Substitutions in a minibinder against an Aquimarina collagen-like protein

The target was a collagen-like protein from Aquimarina, possibly a single domain of it: MKKIFTLLCITTFMLTSCSNDDDTDFDTIGQSFEVDNVDFIGPEFAVNIPFPAGVEVFDADVVLVYRLEEVVNGNDVWEPLPTPLIILDSGGELTYRFNFTLNDVDILLDTPDIGLVGTNFTDNQVFRIVIVPSRFAQDSKIDFSDINAVQSALKLDF

The starting minibinder was: MSERERERERRIEEAKKYRKRIKEIAEKYGLEFIGLYLMFWGEDELDSPVKILFKEEKGGELRRNRFIAPISLLPELPEEFEEYLKRR

Modelled complex:
């Protein structure tokens, strides 16, 4: 019996870049990611979050952002942005807002007095970001304020 | 300052006025007050929602719950909230 060692061929396949058709079609399915340990630091009190590798946003897509408000009995409570105007226990006013481009999301604190916003709101925040294809974004039956409804409609796995 | 902006500021200041009493009512009923939320994103709509968010223990589990009223009822909101808590 003859033992044949297969030569290791290093093919520099550059390939192919491929026509990339598969990638494009796959990107019409919703995409999501989570960002932990977010700190809002002066003077801007805003955070820039680039889309991670493998996430692609197209011109007609819509971006949704949710803030982890609380964990109750091991269940995460997600609040959609923009939040309502929050009257804090200090008497301060706070809204979380966001905007996005094809490349990133900015999340901002909107308040007339940052000194009244406690570290529970500026430190160690958690956000989930969802990219919604344009055809799903036009569906008025999806309750985008409810992350569970969005998860079900887009078949996301958080 | 526009008329809409002045009206919004009045509503915010009014909400701050009642916040402490709403918190005291929640605590009287063994609830943890989370916040008072105003839902008038640049719109000056009649009866825009005001939400009282609170946490309660029920059946050995913590639960979040809410009481919602139109902003036009803001002066009566503490009493309406207390009546709601009594009826539960």
């Amino acid at each position: 019996m003859k033992k044949i060692f297969t030569l290791l061929c290093i093919t520099t396949f550059m390939l192919t870049s491929c026509s990339n058709d598969d990638d494009t079609d796959f990107d019409t399915i919703g995409q999501s990611f989570e960002v932990d340990n977010v700190d809002f630091i002066g003077p801007e009190f805003a955070v820039n979050i680039p889309f991670p590798a493998g996430v692609e946003v197209f011109d007609a897509d819509v971006v949704l952002v949710y803030r982890l408000e609380e964990v109750v009995n091991g269940n995460d409570v997600w609040e959609p942005l923009p939040t309502p105007l929050i009257i804090l226990d200090s008497g301060g006013e706070l809204t979380y807002r966001f905007n996005f481009t094809l490349n990133d999301v900015d999340i901002l604190l909107d308040t007339p007095d940052i000194g009244l916003v406690g570290t529970n709101f500026t430190d160690n925040q958690v956000f989930r970001i969802v990219i919604v294809p344009s055809r799903f974004a036009q569906d008025s039956k999806i309750d985008f304020s409810d992350i569970n409804a969005v998860q079900s409609a887009l078949k996301l796995d958080f | 300052m526009s008329e809409r902006e002045r009206e919004r500021e009045r509503r915010i200041e009014e909400a701050k006025k009642y916040r402490k009493r709403i918190k005291e009512i929640a605590e009287k009923y063994g609830l943890e007050f989370i916040g008072l939320y105003l839902m008038f994103w640049g719109e000056d709509e009649l009866d825009s929602p005001v939400k009282i968010l609170f946490k309660e223990e029920k059946g050995g589990e913590l639960r979040r719950n809410r009481f919602i009223a139109p902003i036009s009822l803001l002066p009566e909101l503490p009493e309406e909230f207390e009546e709601y808590l009594k009826r539960r």

All structures and binding outcomes here were predicted by a computer model of the interface, and none was measured.

E13→I, in the binder's first helix, was expected to leave affinity about unchanged. It replaced a charge with a hydrophobic branch, but the model could not dock either sequence reliably. The starting design remained the reference, the best design so far and the base for the next variant.

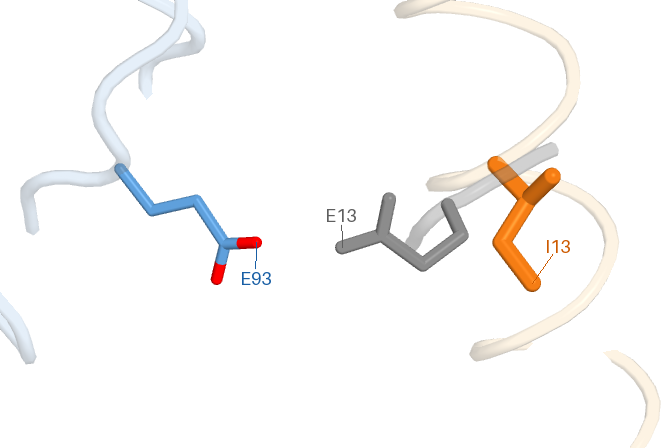
E13→I near target E93, with the old side chain gray, the new one orange and target residues blue. In every panel, a dashed line is a polar contact in that particular model; a bond that most other predictions lack is treated as absent in the text.

Y37→F + K55→P gave a poorer predicted binder and was dropped. The first strand lost a hydroxyl, and the second gained a proline, which generally suits strands badly. With the docking still uncertain, neither could be blamed.

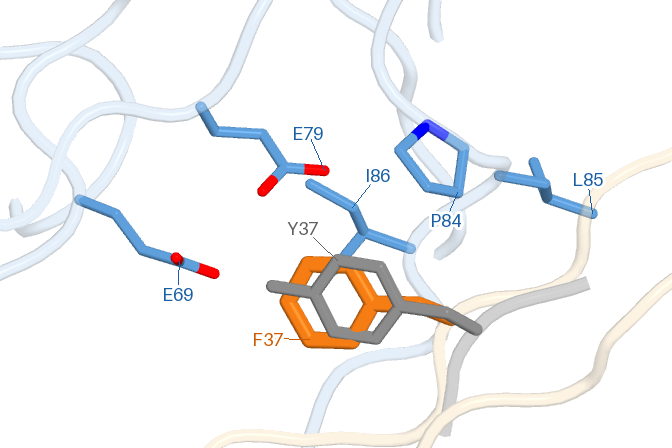
Y37→F with target E69, E79, P84, L85 and I86.

R19→H made little difference to predicted affinity and was not kept. The helix received a shorter, mostly neutral side chain, but there were no dependable contacts to compare.

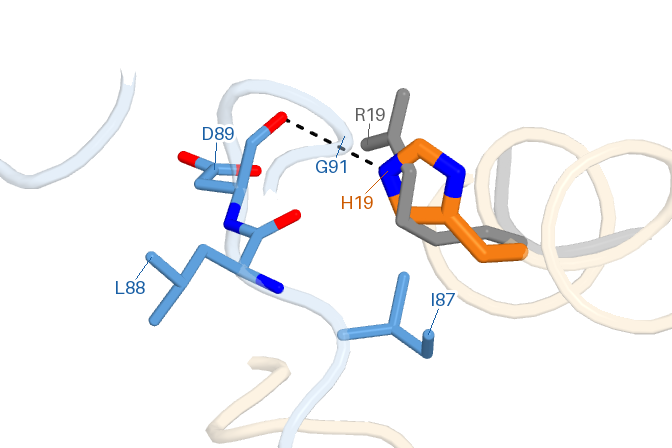
R19→H with target I87, L88, D89 and G91.

L38→V + L62→Y was expected to reduce affinity and was discarded. It shortened a side chain in the first strand and put an aromatic ring in the third, leaving the binding mode unresolved.

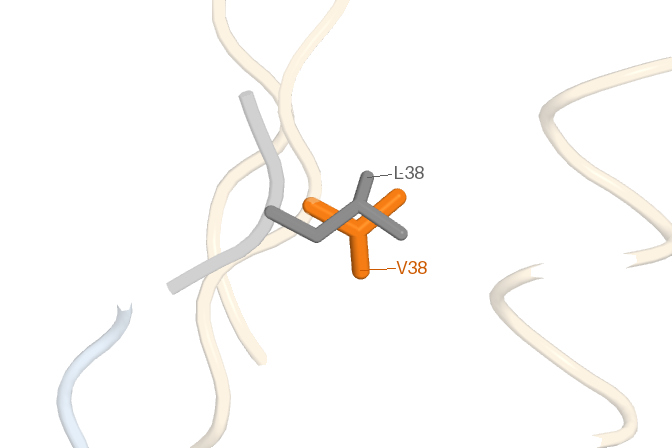
L38→V, with the old binder laid onto the new pose and no target residue close enough to draw.

I12→V + L38→K also made a poorer predicted binder and was set aside. It trimmed a helix side chain and introduced a charge into the first strand, again without a trustworthy placement to explain the result.

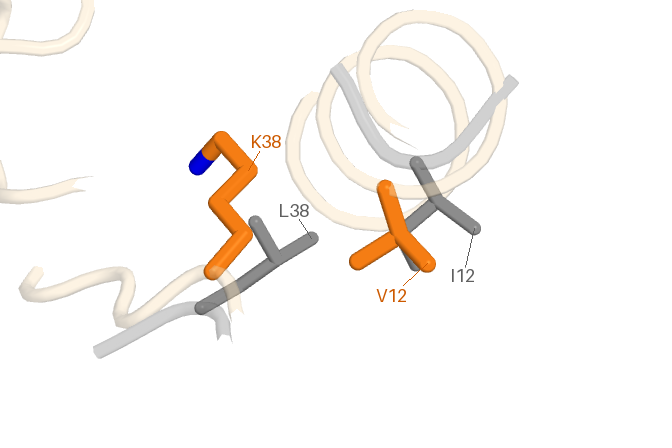
L38→K and I12→V, with the old binder superposed on the new pose and no target residue in range.

L36→A lowered predicted affinity and was rejected. Alanine has little bulk and favors strands only weakly, so it may have loosened the first strand, though no contacts could confirm this.

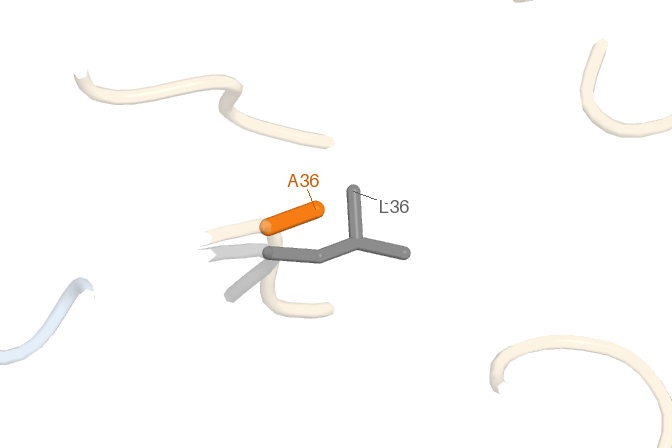
L36→A, with the old binder overlaid on the new pose and no target residue nearby.

With K16→L, affinity was expected to fall, so lysine stayed. The helix lost a positive charge, which might matter against this acidic target, but the docking remained uncertain.

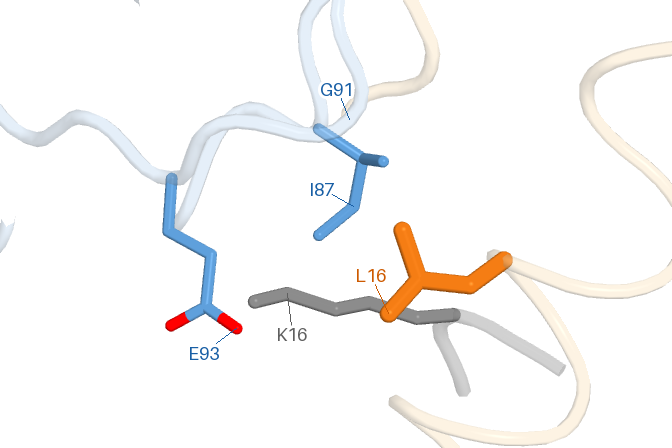
K16→L with target I87, G91 and E93.

N65→R, in the third strand, was expected to enhance affinity and became the reference. The model now placed the binder confidently, with its first strand paired against the target strand containing L85 and I87. R65 itself made no consistent contact, so any benefit was presumably indirect, perhaps a general attraction to the target's negative charge.

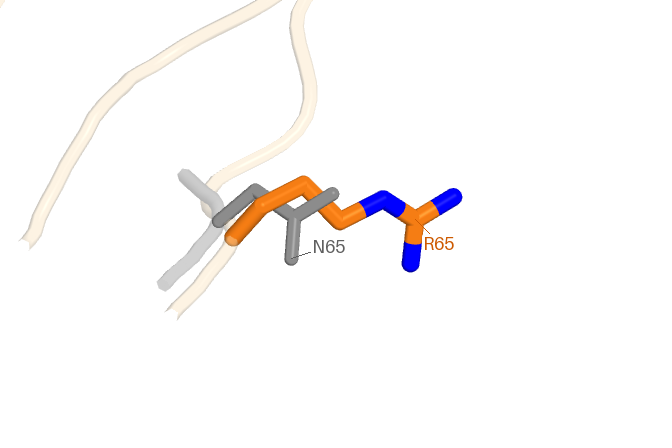
N65→R, with no target residue close enough to draw.

I12→N + R19→W + K55→W + L62→H produced a much poorer predicted binder and was dropped. In the reference, binder I12 had rested against target L85 and E93, while R19 had formed a salt bridge with target D89 and a hydrogen bond to the backbone of target I87. Binder K55 had paired with target E70, and L62 had lain against target V72. The variant no longer docked reliably, plausibly because two salt bridges and two hydrophobic side chains went at once.

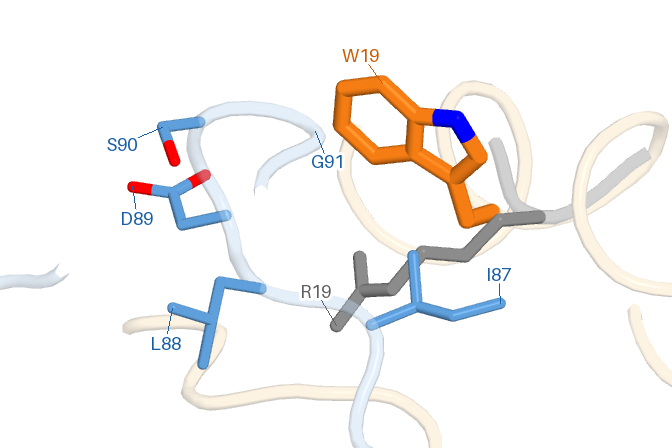
R19→W with target I87, L88, D89, S90 and G91.

L38→A + F40→R + K55→L + L62→V left predicted affinity roughly level and was not adopted. Binder A38 kept the backbone hydrogen bond with target L85 but lost leucine's packing against L85 and I87. Binder L55 gave up the salt bridge to target E70, and V62 made no lasting contact. Where F40 had only grazed target L85, the loop's new arginine reached target E79, P82 and P84, forming a salt bridge with E79. The binder also shifted, so gains and losses may have cancelled.

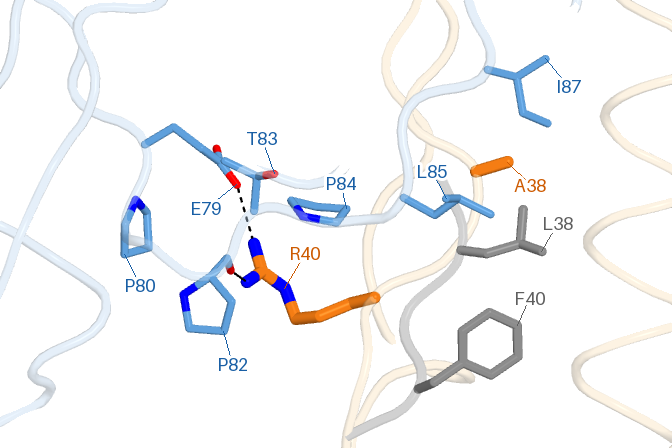
L38→A and F40→R with target E79, P82, P84, L85 and I87.

Y37→M gave a better predicted binder and was carried forward. Methionine lost tyrosine's hydrogen bond to target E69 but still lay against target P84 and I86, a hydrophobic patch that its flexible chain may have fitted more easily. The binder shifted, moving R19's hydrogen bond from the backbone of target I87 to that of D89 and bringing binder K23 against D89. The previous variant had shown the same rearrangement without benefit, so it was probably not the whole explanation.

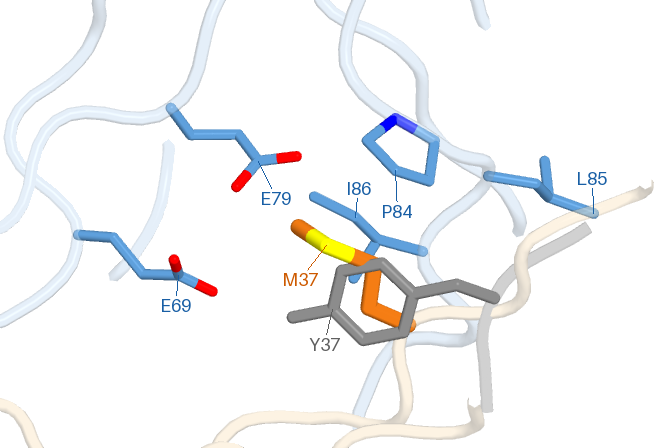
Y37→M with target E69, E79, P84, L85 and I86.

L36→V + M39→K was expected to enhance affinity and became the reference. Contacts at these first-strand positions were unchanged: binder V36 kept the backbone hydrogen bond with target I87, and K39 lay against target P84 as methionine had. Valine, unlike the alanine tried earlier, strongly favors strands, and lysine added charge complementary to the target. Either could have helped.

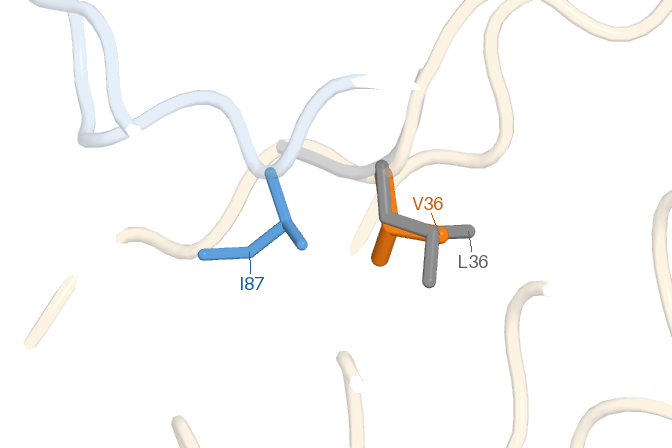
L36→V with target I87.

A15→S + R64→E sharply reduced predicted affinity and was rejected. Binder A15 had lightly touched target I87, and R64 had sat near target R67, so reversing that charge might have seemed attractive. Yet the model could no longer settle on a placement. Glutamate may have been repelled by the surrounding target acids, such as E69, or serine may have weakened the helix.

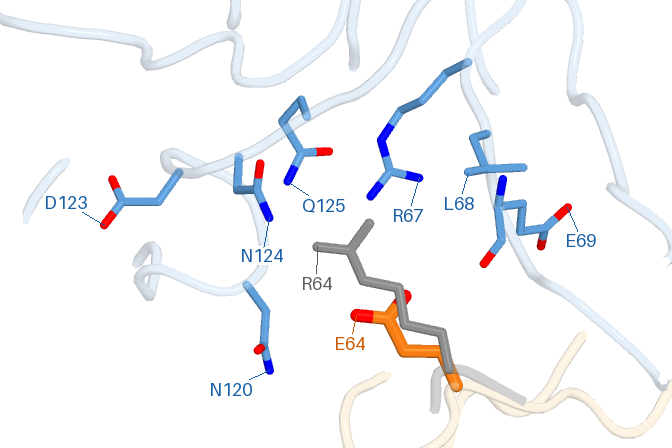
R64→E with target R67, L68, E69, N120 and D123.

I34→L + D44→S yielded a better predicted binder and was retained. Binder L34 still nestled against target N120 and F121, and it added a backbone hydrogen bond with target D89, extending the strand pairing. That was the visible gain, although removing a negative charge from binder loop position 44, which had no regular contact, could also have contributed.

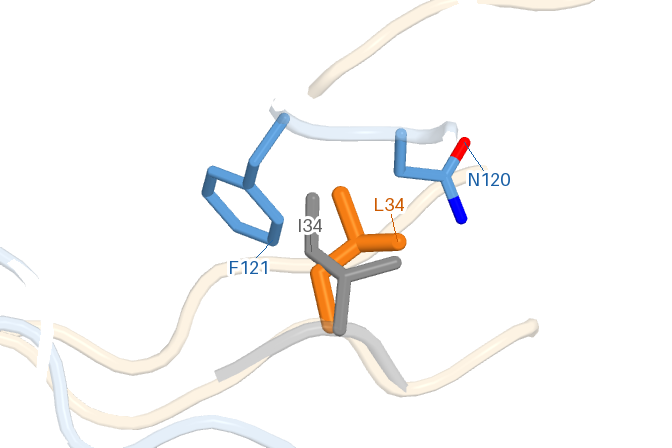
I34→L with target N120 and F121.

R4→W + I25→V + L46→K + I52→V raised predicted affinity and formed the next reference. These positions, in the first helix, a loop and the second strand, made no steady contact before or after. Elsewhere, the backbone of binder R66 gained a hydrogen bond to target E70, suggesting an indirect adjustment that could not be assigned to one substitution.

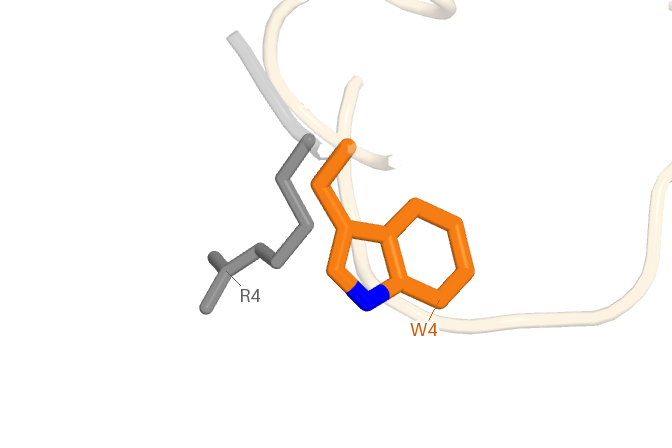
R4→W, with no target residue within drawing distance.

F33→V was expected to reduce affinity, and phenylalanine was kept. Its ring, in the first strand, had lain against target D89, which valine scarcely reached. Binder R19 and L53 gained contacts with target D89 and E69 respectively, but these apparently did not make up for the lost bulk.

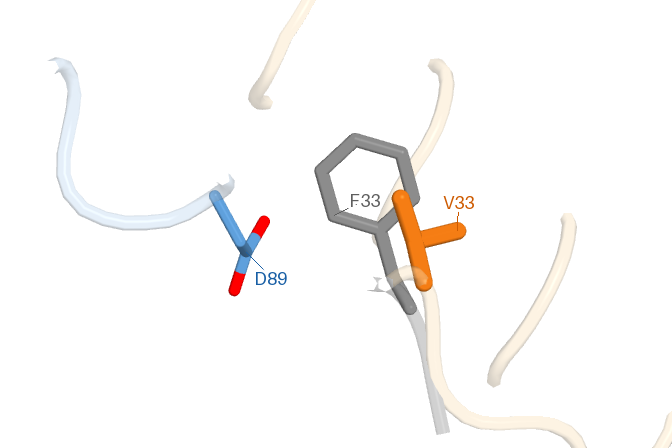
F33→V with target D89.

R19→A + L62→I was a poorer predicted binder and was discarded. Binder R19 had hydrogen-bonded to the backbone of target D89 and touched G91, whereas alanine reached neither. On the same helix, K16 replaced A15 against target I87. Position 62 made no stable contact either way, so arginine's loss was the likelier cause. Histidine's earlier neutral result at 19 had come before any reliable docking and was a weak comparison.

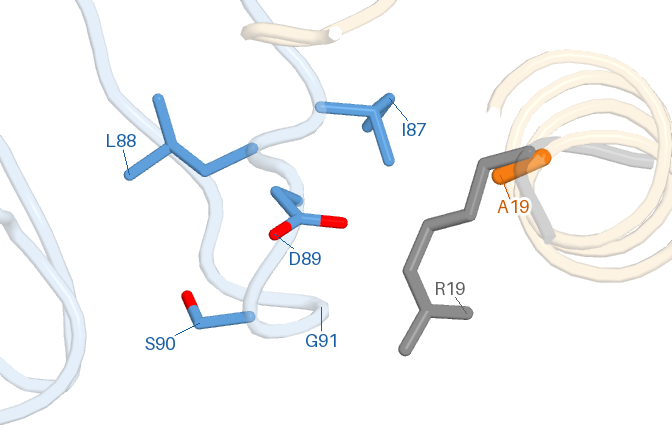
R19→A with target I87, L88, D89, S90 and G91.

W41→E + D47→N + P49→I + K58→S was expected to enhance affinity and was kept. None of these loop and second-strand positions contacted the target consistently. However, binder K39 gained a salt bridge with target E79, K16 met target I87, and R65 hydrogen-bonded to the backbone of target V71, while R66's backbone bond to target E70 disappeared. Replacing proline may have regularized the second strand, but no variant tested that alone.

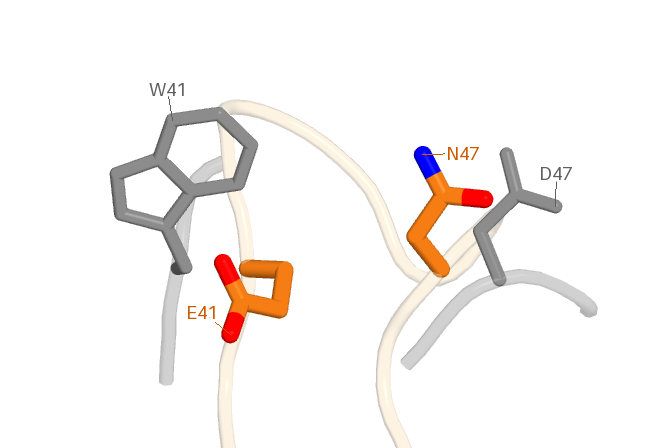
W41→E and D47→N, with no target residue close enough to draw.

This last variant was the best overall, a far better predicted binder than the start, with a confidently modelled interface: MSEWERERERRIEEAKKYRKRIKEVAEKYGLEFLGVMLKFEGESEKNSIVKVLFKEESGGELRRRRFIAPISLLPELPEEFEEYLKRR

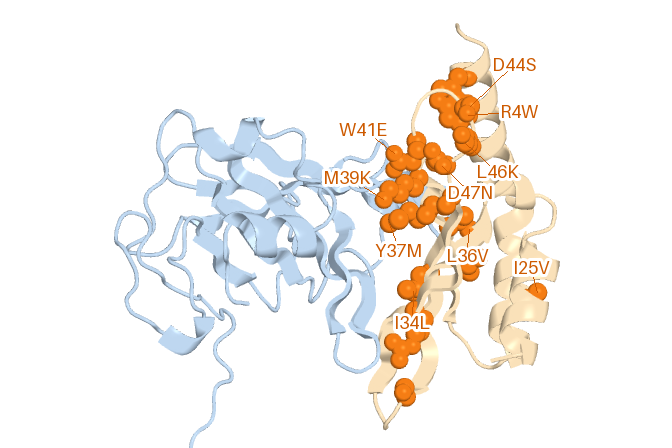
The final complex, with the target pale blue, the binder pale orange and side chains that differ from the start as orange spheres.

The predictions favored a binder that paired a strand with the target, using backbone hydrogen bonds from binder L34, V36 and L38 to target D89, I87 and L85. Hydrophobic side chains surrounded this pairing: binder M37 on target P84 and I86, L34 on target F121, a bulky F33 on target D89, and the helix's I12 and A15 on target L85 and I87.

Around that core, they favored long, positive side chains facing the target's acids. Binder K16 paired with target E93, K23 with D89, K39 with E79, K51 with E69 and E79, R65 with E70, and R66 with E69 and E70. Binder R19 and R64 donated hydrogen bonds to the target backbone, while binder E32 and K55 bonded to target N120. Many of these contacts were never tested individually.

The predictions disfavored shrinking binder F33 to valine, cutting position 36 to alanine and putting leucine at 16, the latter two judged before the docking was reliable. Less directly, from combined substitutions, they argued against removing R19 or making position 64 acidic, even beside target R67.